User: The target is a cupin domain-containing protein from Ensifer: MSLSTNCPGFIDILGPQIRFLTPYIENPNAYCVIDAVVPAGVQVPLHSHGERETLVILAGKIEAFKDDEWLSYSAGDVLDIPSGVRHAIRNSSGEPVNLLMVTYESMRHFFQSVGVVVGSDERKPNEDRVRTFVSAAIGNGYWLGSEEDNRAIGLGA

The starting minibinder is: DDDDDDDDEKQIIFYIIQLPQLKKVFKLVKKKLGPKLQKAIDKIEKIVLKEHFEDFEKFLKKIAKK

Predicted structure:
């Protein structure tokens, strides 16, 4: 019943860890502001979704694939990913990256449907979590790049 | 009549309530940052608030035409 038994505000999304800074609003098109940490070595494979995503890098360096190229973003940089644009993210720096994400409440719903509270499962992502993620993403109409799509841009599986 | 009008009014109230919350969150985040990062937040805030405001204005114009 109480939220005090878990790390409040952070959930693991198959690598990135997030918490919501704005309260829940019952409108999928309302803005949602998210505090995120991308641990060293984490990759977010190539994908797209209808929700616009705007990121402000607060600390560290992250790389993003968009418009057929990888670009590096460091503290103070802004990465804007328009609706439907295919993108990928990777942290190859050896240090965690902190960032702020502005997106929509529909993305909060997705994250909550696939996320695991940090500290409740110490194992790395497994087949069941991946299957849940893929199923939920497809059910939300998201596009997920194939293994070949990701290999072509230098990502593993 | 009541179904459509109630939904539109709920959306107007919803968007009006959200804007102050967004401004509050961005203000709190900026308090913890140096000037370079504050400027980065200002850019995001401007983009987000401008986009949200334009969508809200379109909605208000739609309601005013009913």
């Amino acid at each position: 019943m109480s939220l005090s038994t878990n790390c409040p505000g952070f959930i693991d999304i198959l690598g990135p860890q997030i918490r919501f800074l704005t309260p829940y609003i019952e409108n999928p098109n309302a803005y949602c502001v998210i505090d995120a940490v991308v641990p060293a070595g984490v990759q977010v494979p190539l994908h797209s979704h209808g929700e616009r995503e705007t990121l402000v890098i607060l600390a560290g360096k992250i790389e993003a694939f968009k418009d057929d190229e990888w670009l590096s973003y460091s503290a103070g940089d802004v990465l804007d990913i328009p609706s439907g644009v295919r993108h990928a993210i990777r942290n190859s720096s050896g240090e965690p990256v902190n960032l702020l994400m502005v997106t929509y409440e529909s993305m909060r719903h997705f994250f909550q449907s696939v996320g695991v509270v940090v500290g409740s499962d110490e194992r790395k992502p497994n087949e069941d979590r991946v299957r849940t993620f893929v199923s939920a993403a497809i059910g939300n109409g998201y596009w997920l790049g194939s293994e070949e799509d990701n290999r072509a841009i230098g990502l593993g599986a | 009549d009541d179904d459509d009008d109630d939904d539109d009014e709920k959306q107007i109230i919803f968007y009006i309530i959200q804007l102050p919350q967004l401004k509050k969150v961005f203000k709190l985040v900026k308090k913890k940052l140096g000037p370079k990062l504050q400027k980065a937040i200002d850019k995001i805030e401007k983009i987000v608030l401008k986009e949200h405001f334009e969508d809200f204005e379109k909605f208000l114009k739609k309601i005013a035409k009913k």

Where do they meet?

Advisor: Two binder helices lie against the target's strands and nearby loops. The first reaches target Leu21, Thr22, Ala30 and Tyr31. The second crosses target Leu58, Val56, Thr54 and Val102, ending near Tyr31 and Arg52. All structures and binding changes here come from a prediction model's scoring, not from experiments. Each variant is compared with the parent, the best design so far.

User: What does L33K do?

Advisor: Leu33, in the binder's connecting loop, rests on target Leu58. The score is about level. Lysine only grazes target Leu58 and Asn98, so the original contact seems dispensable.

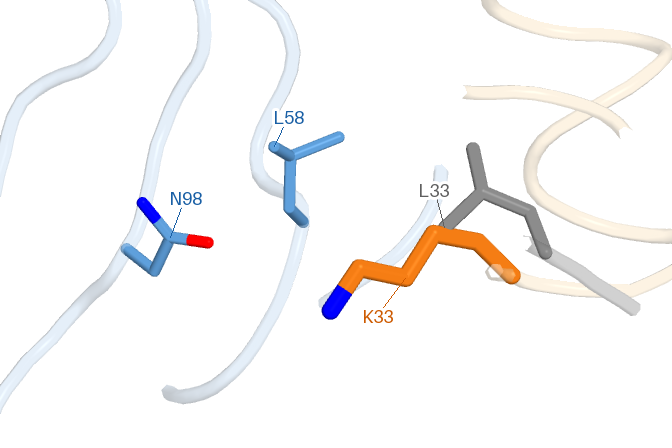
L33K beside target Leu58 and Asn98, with the old side chain gray, the new one orange and target residues blue. In every panel, a dashed line is a polar contact in that particular model; the text follows the consensus of the predictions, so the two can differ.

User: And V25R with H52I?

Advisor: Val25, in the first helix, meets target Leu21, Thr22 and Val33, while His52, in the second, leans on target Tyr31. Predicted affinity decreases, and the model cannot place the variant reliably. A long, charged arginine may suit valine's largely nonpolar patch poorly, but either replacement could be responsible.

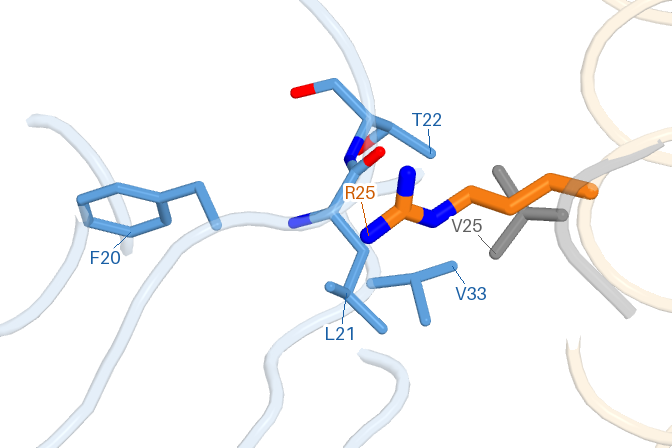
V25R laid onto the parent's pose, near target Leu21, Thr22 and Val33.

User: What about Q21H?

Advisor: Gln21, in the first helix, touches target Pro23. Predicted affinity hardly moves. Histidine makes the same contact, apparently offering nothing extra.

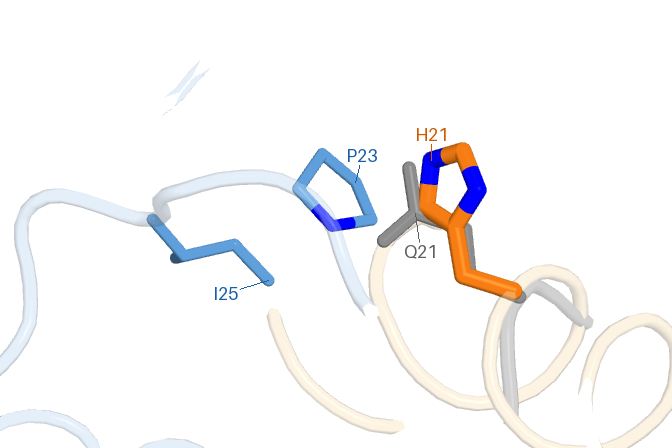
Q21H with target Pro23 and Ile25.

User: Suppose E51Q and H52N come together.

Advisor: In the second helix, Glu51 forms a salt bridge with target Arg52, and His52 lies against target Tyr31. The pair scores much like the parent. Gln51 rests on Arg52, and Asn52 keeps the Tyr31 contact while adding a hydrogen bond, though binder Ile41 leaves target Val56. Gains and losses may cancel.

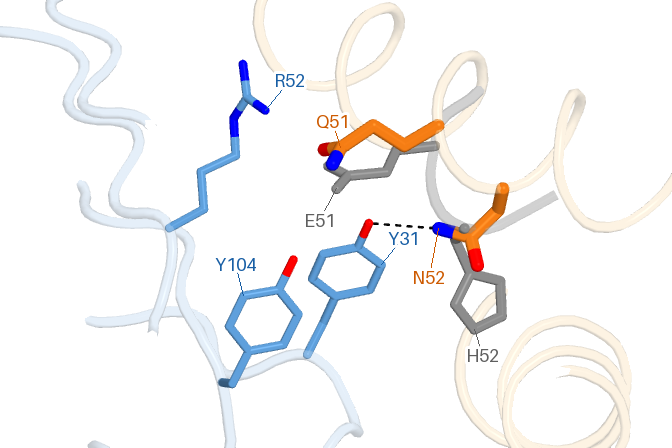
E51Q and H52N with target Tyr31, Arg52 and Tyr104.

User: How does F14L fare?

Advisor: Phe14, in the first helix, sits against target Ala30. By the model, this variant is about as likely to bind. Leucine touches target Asn27 and Ala30, suggesting that this loop needs no aromatic partner.

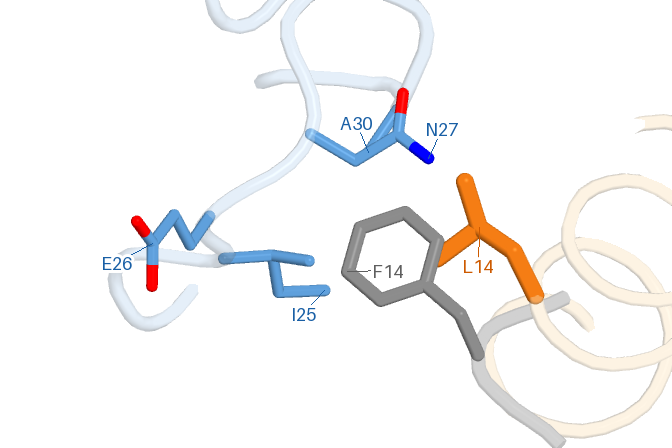
F14L near target Asn27 and Ala30.

User: And V29L?

Advisor: Val29, in the first helix, only brushes target Leu21 and Leu100. Predicted binding is essentially unchanged. The longer leucine reaches Leu100, but binder Val25 loses target Val33 and binder Ile41 loses target Val56, perhaps offsetting the gain.

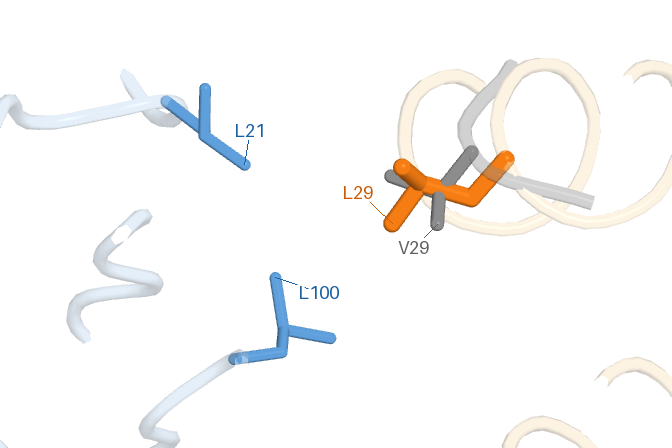
V29L with target Leu21 and Leu100.

User: What happens with E51A?

Advisor: This removes the glutamate that pairs with target Arg52. The score stays about the same. Alanine merely skims target Tyr31, so the salt bridge probably contributes little, as is common where water competes for charged groups.

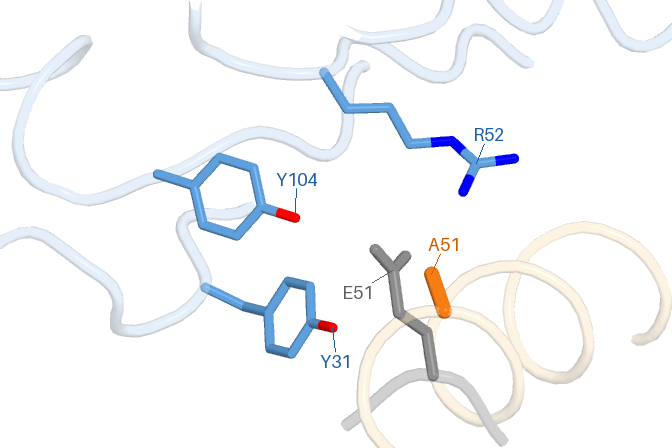
E51A near target Tyr31, Arg52 and Tyr104.

User: What about Q18L?

Advisor: Gln18, in the first helix, contacts target Ile25, Ala30 and Tyr31, and hydrogen-bonds to the Tyr31 backbone. The replacement is predicted to weaken binding, and no dependable pose emerges. Leucine's side chain cannot make that bond, which may leave a target backbone group covered but without a partner.

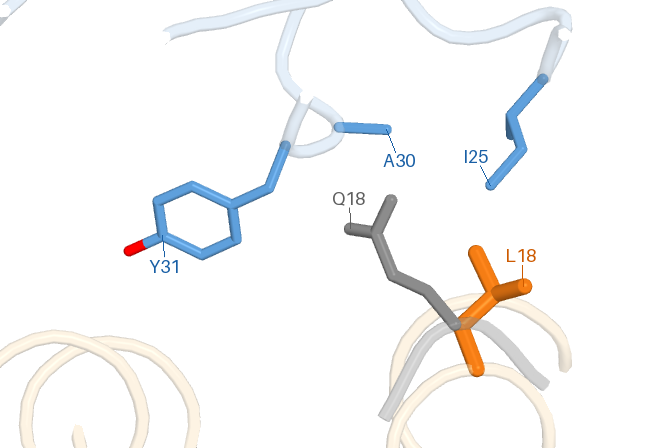
Q18L laid onto the parent's pose, near target Ile25, Ala30 and Tyr31.

User: And E51Q by itself?

Advisor: Again the glutamate facing target Arg52 is replaced. This variant is superior by the score and becomes the parent. Gln51 lies against Arg52 and hydrogen-bonds to target Tyr104, although binder Gln18 and Lys36 lose some contacts. A neutral amide may serve this polar spot better than a charge, while offering reach that alanine lacks. The earlier pairing with H52N shows no such gain, so its neighbor seems to matter.

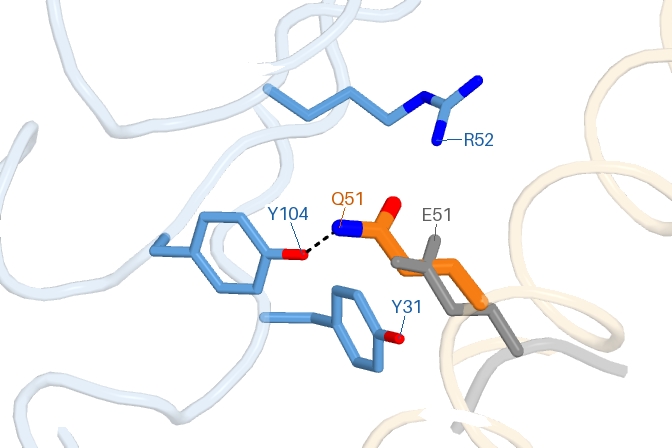
E51Q with target Tyr31, Arg52 and Tyr104.

User: What do Q21M and H52L do together?

Advisor: In this parent, Gln21 just grazes target Ile25, while His52 meets target Tyr31 through packing and a backbone hydrogen bond. Predicted affinity increases, and both replacements are carried forward. Met21 spreads across target Thr22, Pro23 and Ile25, Leu52 keeps both Tyr31 interactions, and binder Gln18 regains target Ala30. More nonpolar coverage is a plausible cause, but neither replacement can be credited alone.

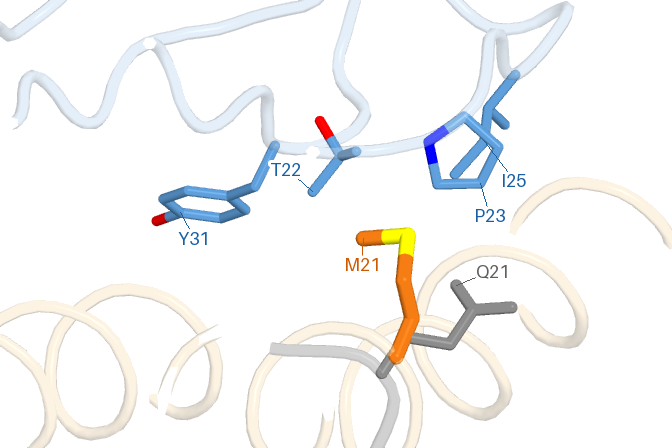
Q21M with target Thr22, Pro23, Ile25 and Tyr31.

User: How about I41L?

Advisor: Ile41, in the second helix, lightly touches target Val56, Leu58 and Leu100. The variant is less likely to bind, by the model. Leucine settles on Val56, but binder Phe26 loses target Leu100 and Val102, and binder Met21 loses target Ile25. The different branching may disturb how both helices sit.

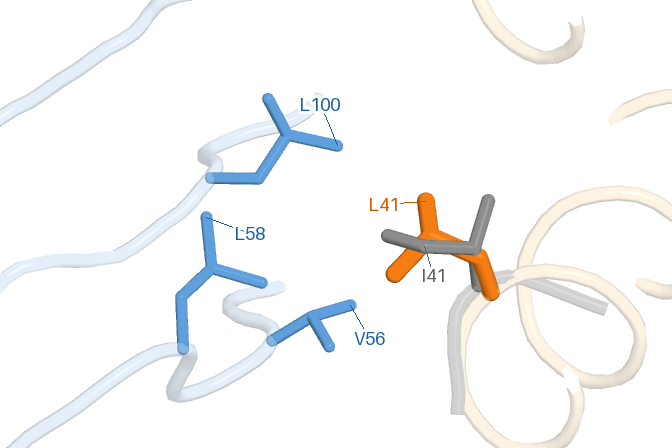
I41L with target Val56, Leu58 and Leu100.

User: And V25M with L33Y?

Advisor: Binder Val25 sits on target Leu21, Thr22 and Val33, while binder Leu33 has only slight contact with target Met1 and Leu58. The pair is far inferior by the score. Met25 keeps Leu21 and Thr22 but misses Val33, and Tyr33 lies on Leu58. Binder Phe26 loses target Val102, and binder Lys32 approaches the likewise positive target Arg19. Added bulk may shift the fit, though this variant cannot separate the two replacements.

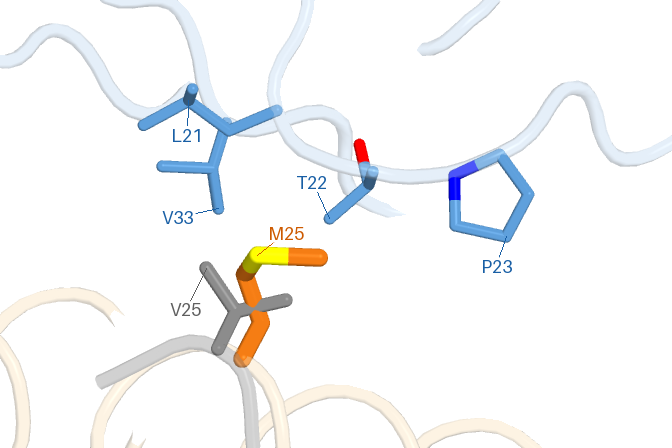
V25M with target Leu21, Thr22, Pro23 and Val33.

User: What about F14Y with V48I?

Advisor: Phe14 now contacts target Ile25 and Asn27, and Val48, in the second helix, contacts target Tyr31 and Val102. Predicted affinity holds roughly steady. Tyr14 adds target Glu26, Ile48 keeps valine's partners, and binder Ile44 loses target Leu55. Both positions seem to accept a modest enlargement.

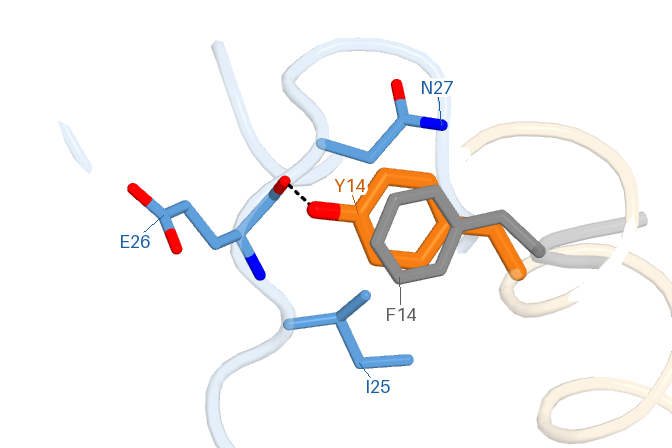
F14Y with target Ile25, Glu26 and Asn27.

User: What does L33Y do alone?

Advisor: The loop leucine, again, only skims target Met1 and Leu58. Tyrosine is predicted to weaken binding, despite resting on Leu58 and hydrogen-bonding to target Asn98. Binder Lys32 again nears target Arg19. Since flexible lysine is tolerated here in the starting design, the rigid ring may be the difficulty. The drop is smaller than with V25M included, suggesting that methionine adds its own cost.

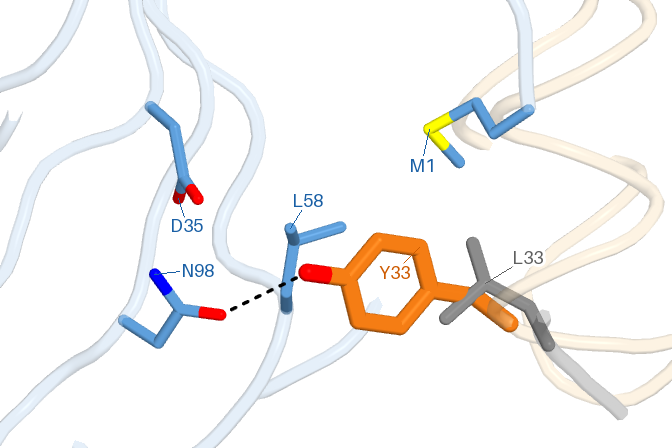
L33Y with target Met1, Asp35, Leu58 and Asn98.

User: And Q18D with A40L?

Advisor: Gln18 touches target Ala30 and bonds to the target's Tyr31 backbone, while Ala40, in the second helix, lies against target Gly76. Predicted affinity decreases sharply, and the binder's placement becomes uncertain. Aspartate is shorter than glutamine and cannot normally donate a hydrogen bond, while leucine may crowd the close approach to Gly76. Either or both could explain it.

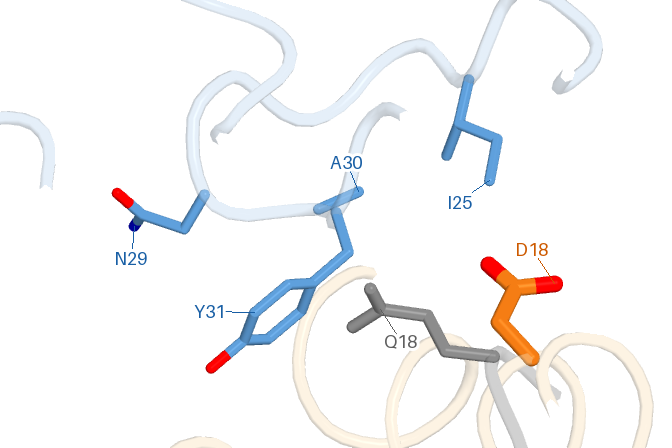
Q18D laid onto the parent's pose, near target Asn29, Ala30 and Tyr31.

User: How does L22Y fare?

Advisor: Leu22, in the first helix, leans on target Tyr31. By the model, the variant is much less likely to bind. Tyrosine contacts target Thr22 and Tyr31 and bonds to the Tyr31 backbone, but binder Gln18 loses its own bond there and its contact with target Ala30. Binder Phe26 also leaves target Leu100. The larger ring appears to displace a more useful interaction.

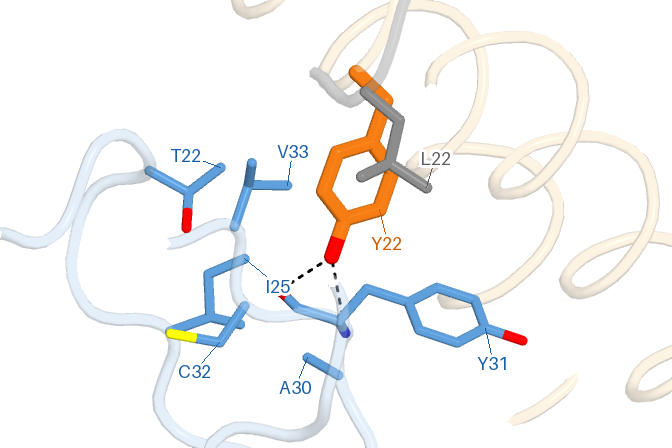
L22Y with target Thr22, Ala30, Tyr31 and Val33.

User: What about F14L on this parent?

Advisor: Here Phe14 rests on target Ile25 and Asn27. The score shows no real difference. Leucine keeps only Asn27, again suggesting a permissive position. Binder Lys32 nears target Arg19 here too, so that approach alone probably does not explain the L33Y result.

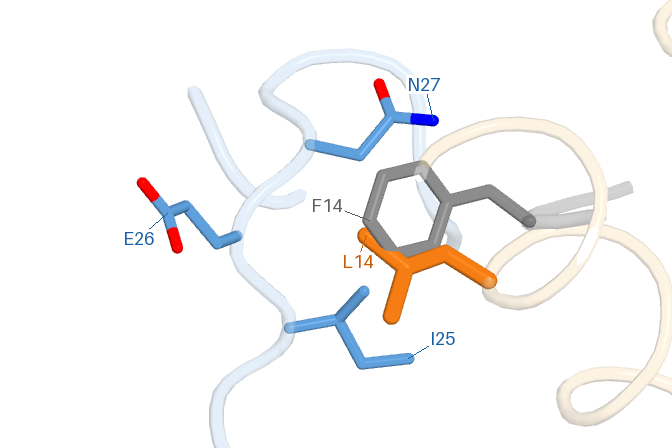
F14L near target Ile25, Glu26 and Asn27.

User: And I44A?

Advisor: Ile44, in the second helix, presses on target Thr54, Leu55, Val56 and Val102. The replacement is predicted to strengthen binding and is kept. Alanine only brushes target Thr54, Val56 and Val78, but binder Ile41 gains target Val56, Ile47 gains target Asp80, and Phe14 gains target Asn29. Binder Met21 and Val25 give up some contacts. A smaller side chain may let the helix settle more comfortably on the strands.

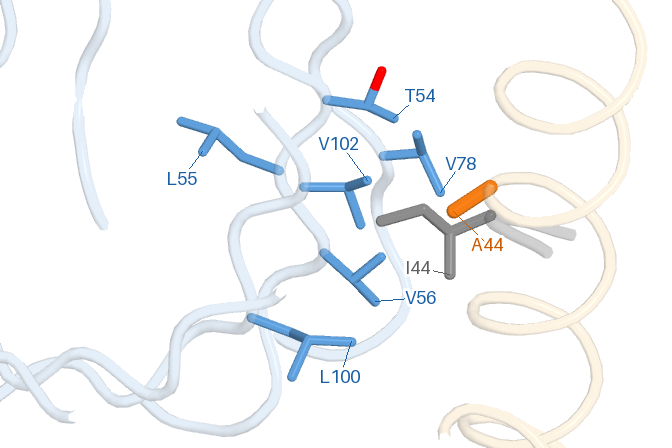
I44A with target Thr54, Val56, Val78 and Val102.

User: Which design is best overall?

Advisor: The one carrying Q21M, I44A, E51Q and H52L. It is far superior to the start by the score, and its modelled interface is confident. Its sequence is: DDDDDDDDEKQIIFYIIQLPMLKKVFKLVKKKLGPKLQKAIDKAEKIVLKQLFEDFEKFLKKIAKK

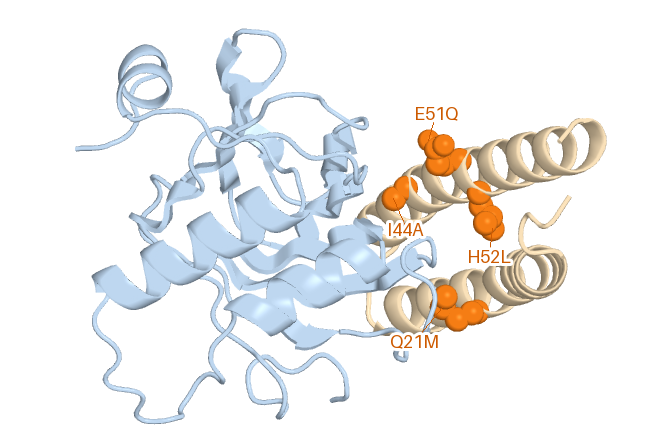
The final complex, with the target pale blue, the binder pale orange and side chains that differ from the start as orange spheres.

User: What does this target want from a binder?

Advisor: The predictions favor an interface built around target Tyr31. Binder Gln18 supplies an amide for its backbone, while Leu22, Val48 and Leu52 surround it with aliphatic side chains. Around this, they favor compact Val25 against target Thr22 and Val33, Phe26 on target Val102, and Ile41 on target Val56. Binder Leu37 covers target Leu58 and Ala75, though no variant tests it.

They also favor small alanine at binder position 44 and neutral glutamine at 51, which hydrogen-bonds to target Arg52 in the final model. Met21, beside target Thr22, and Leu52 are supported only as a pair. Position 14 accepts phenylalanine or leucine, and tyrosine alongside V48I.

The predictions disfavor losing the amide at binder position 18, tyrosine at 22 or 33, and leucine at 41. Long side chains at 25 and bulk at 40 are suspect, though seen only in combinations. Overall, they favor side chains that let both helices sit well over ones that gain a local contact at their neighbors' expense.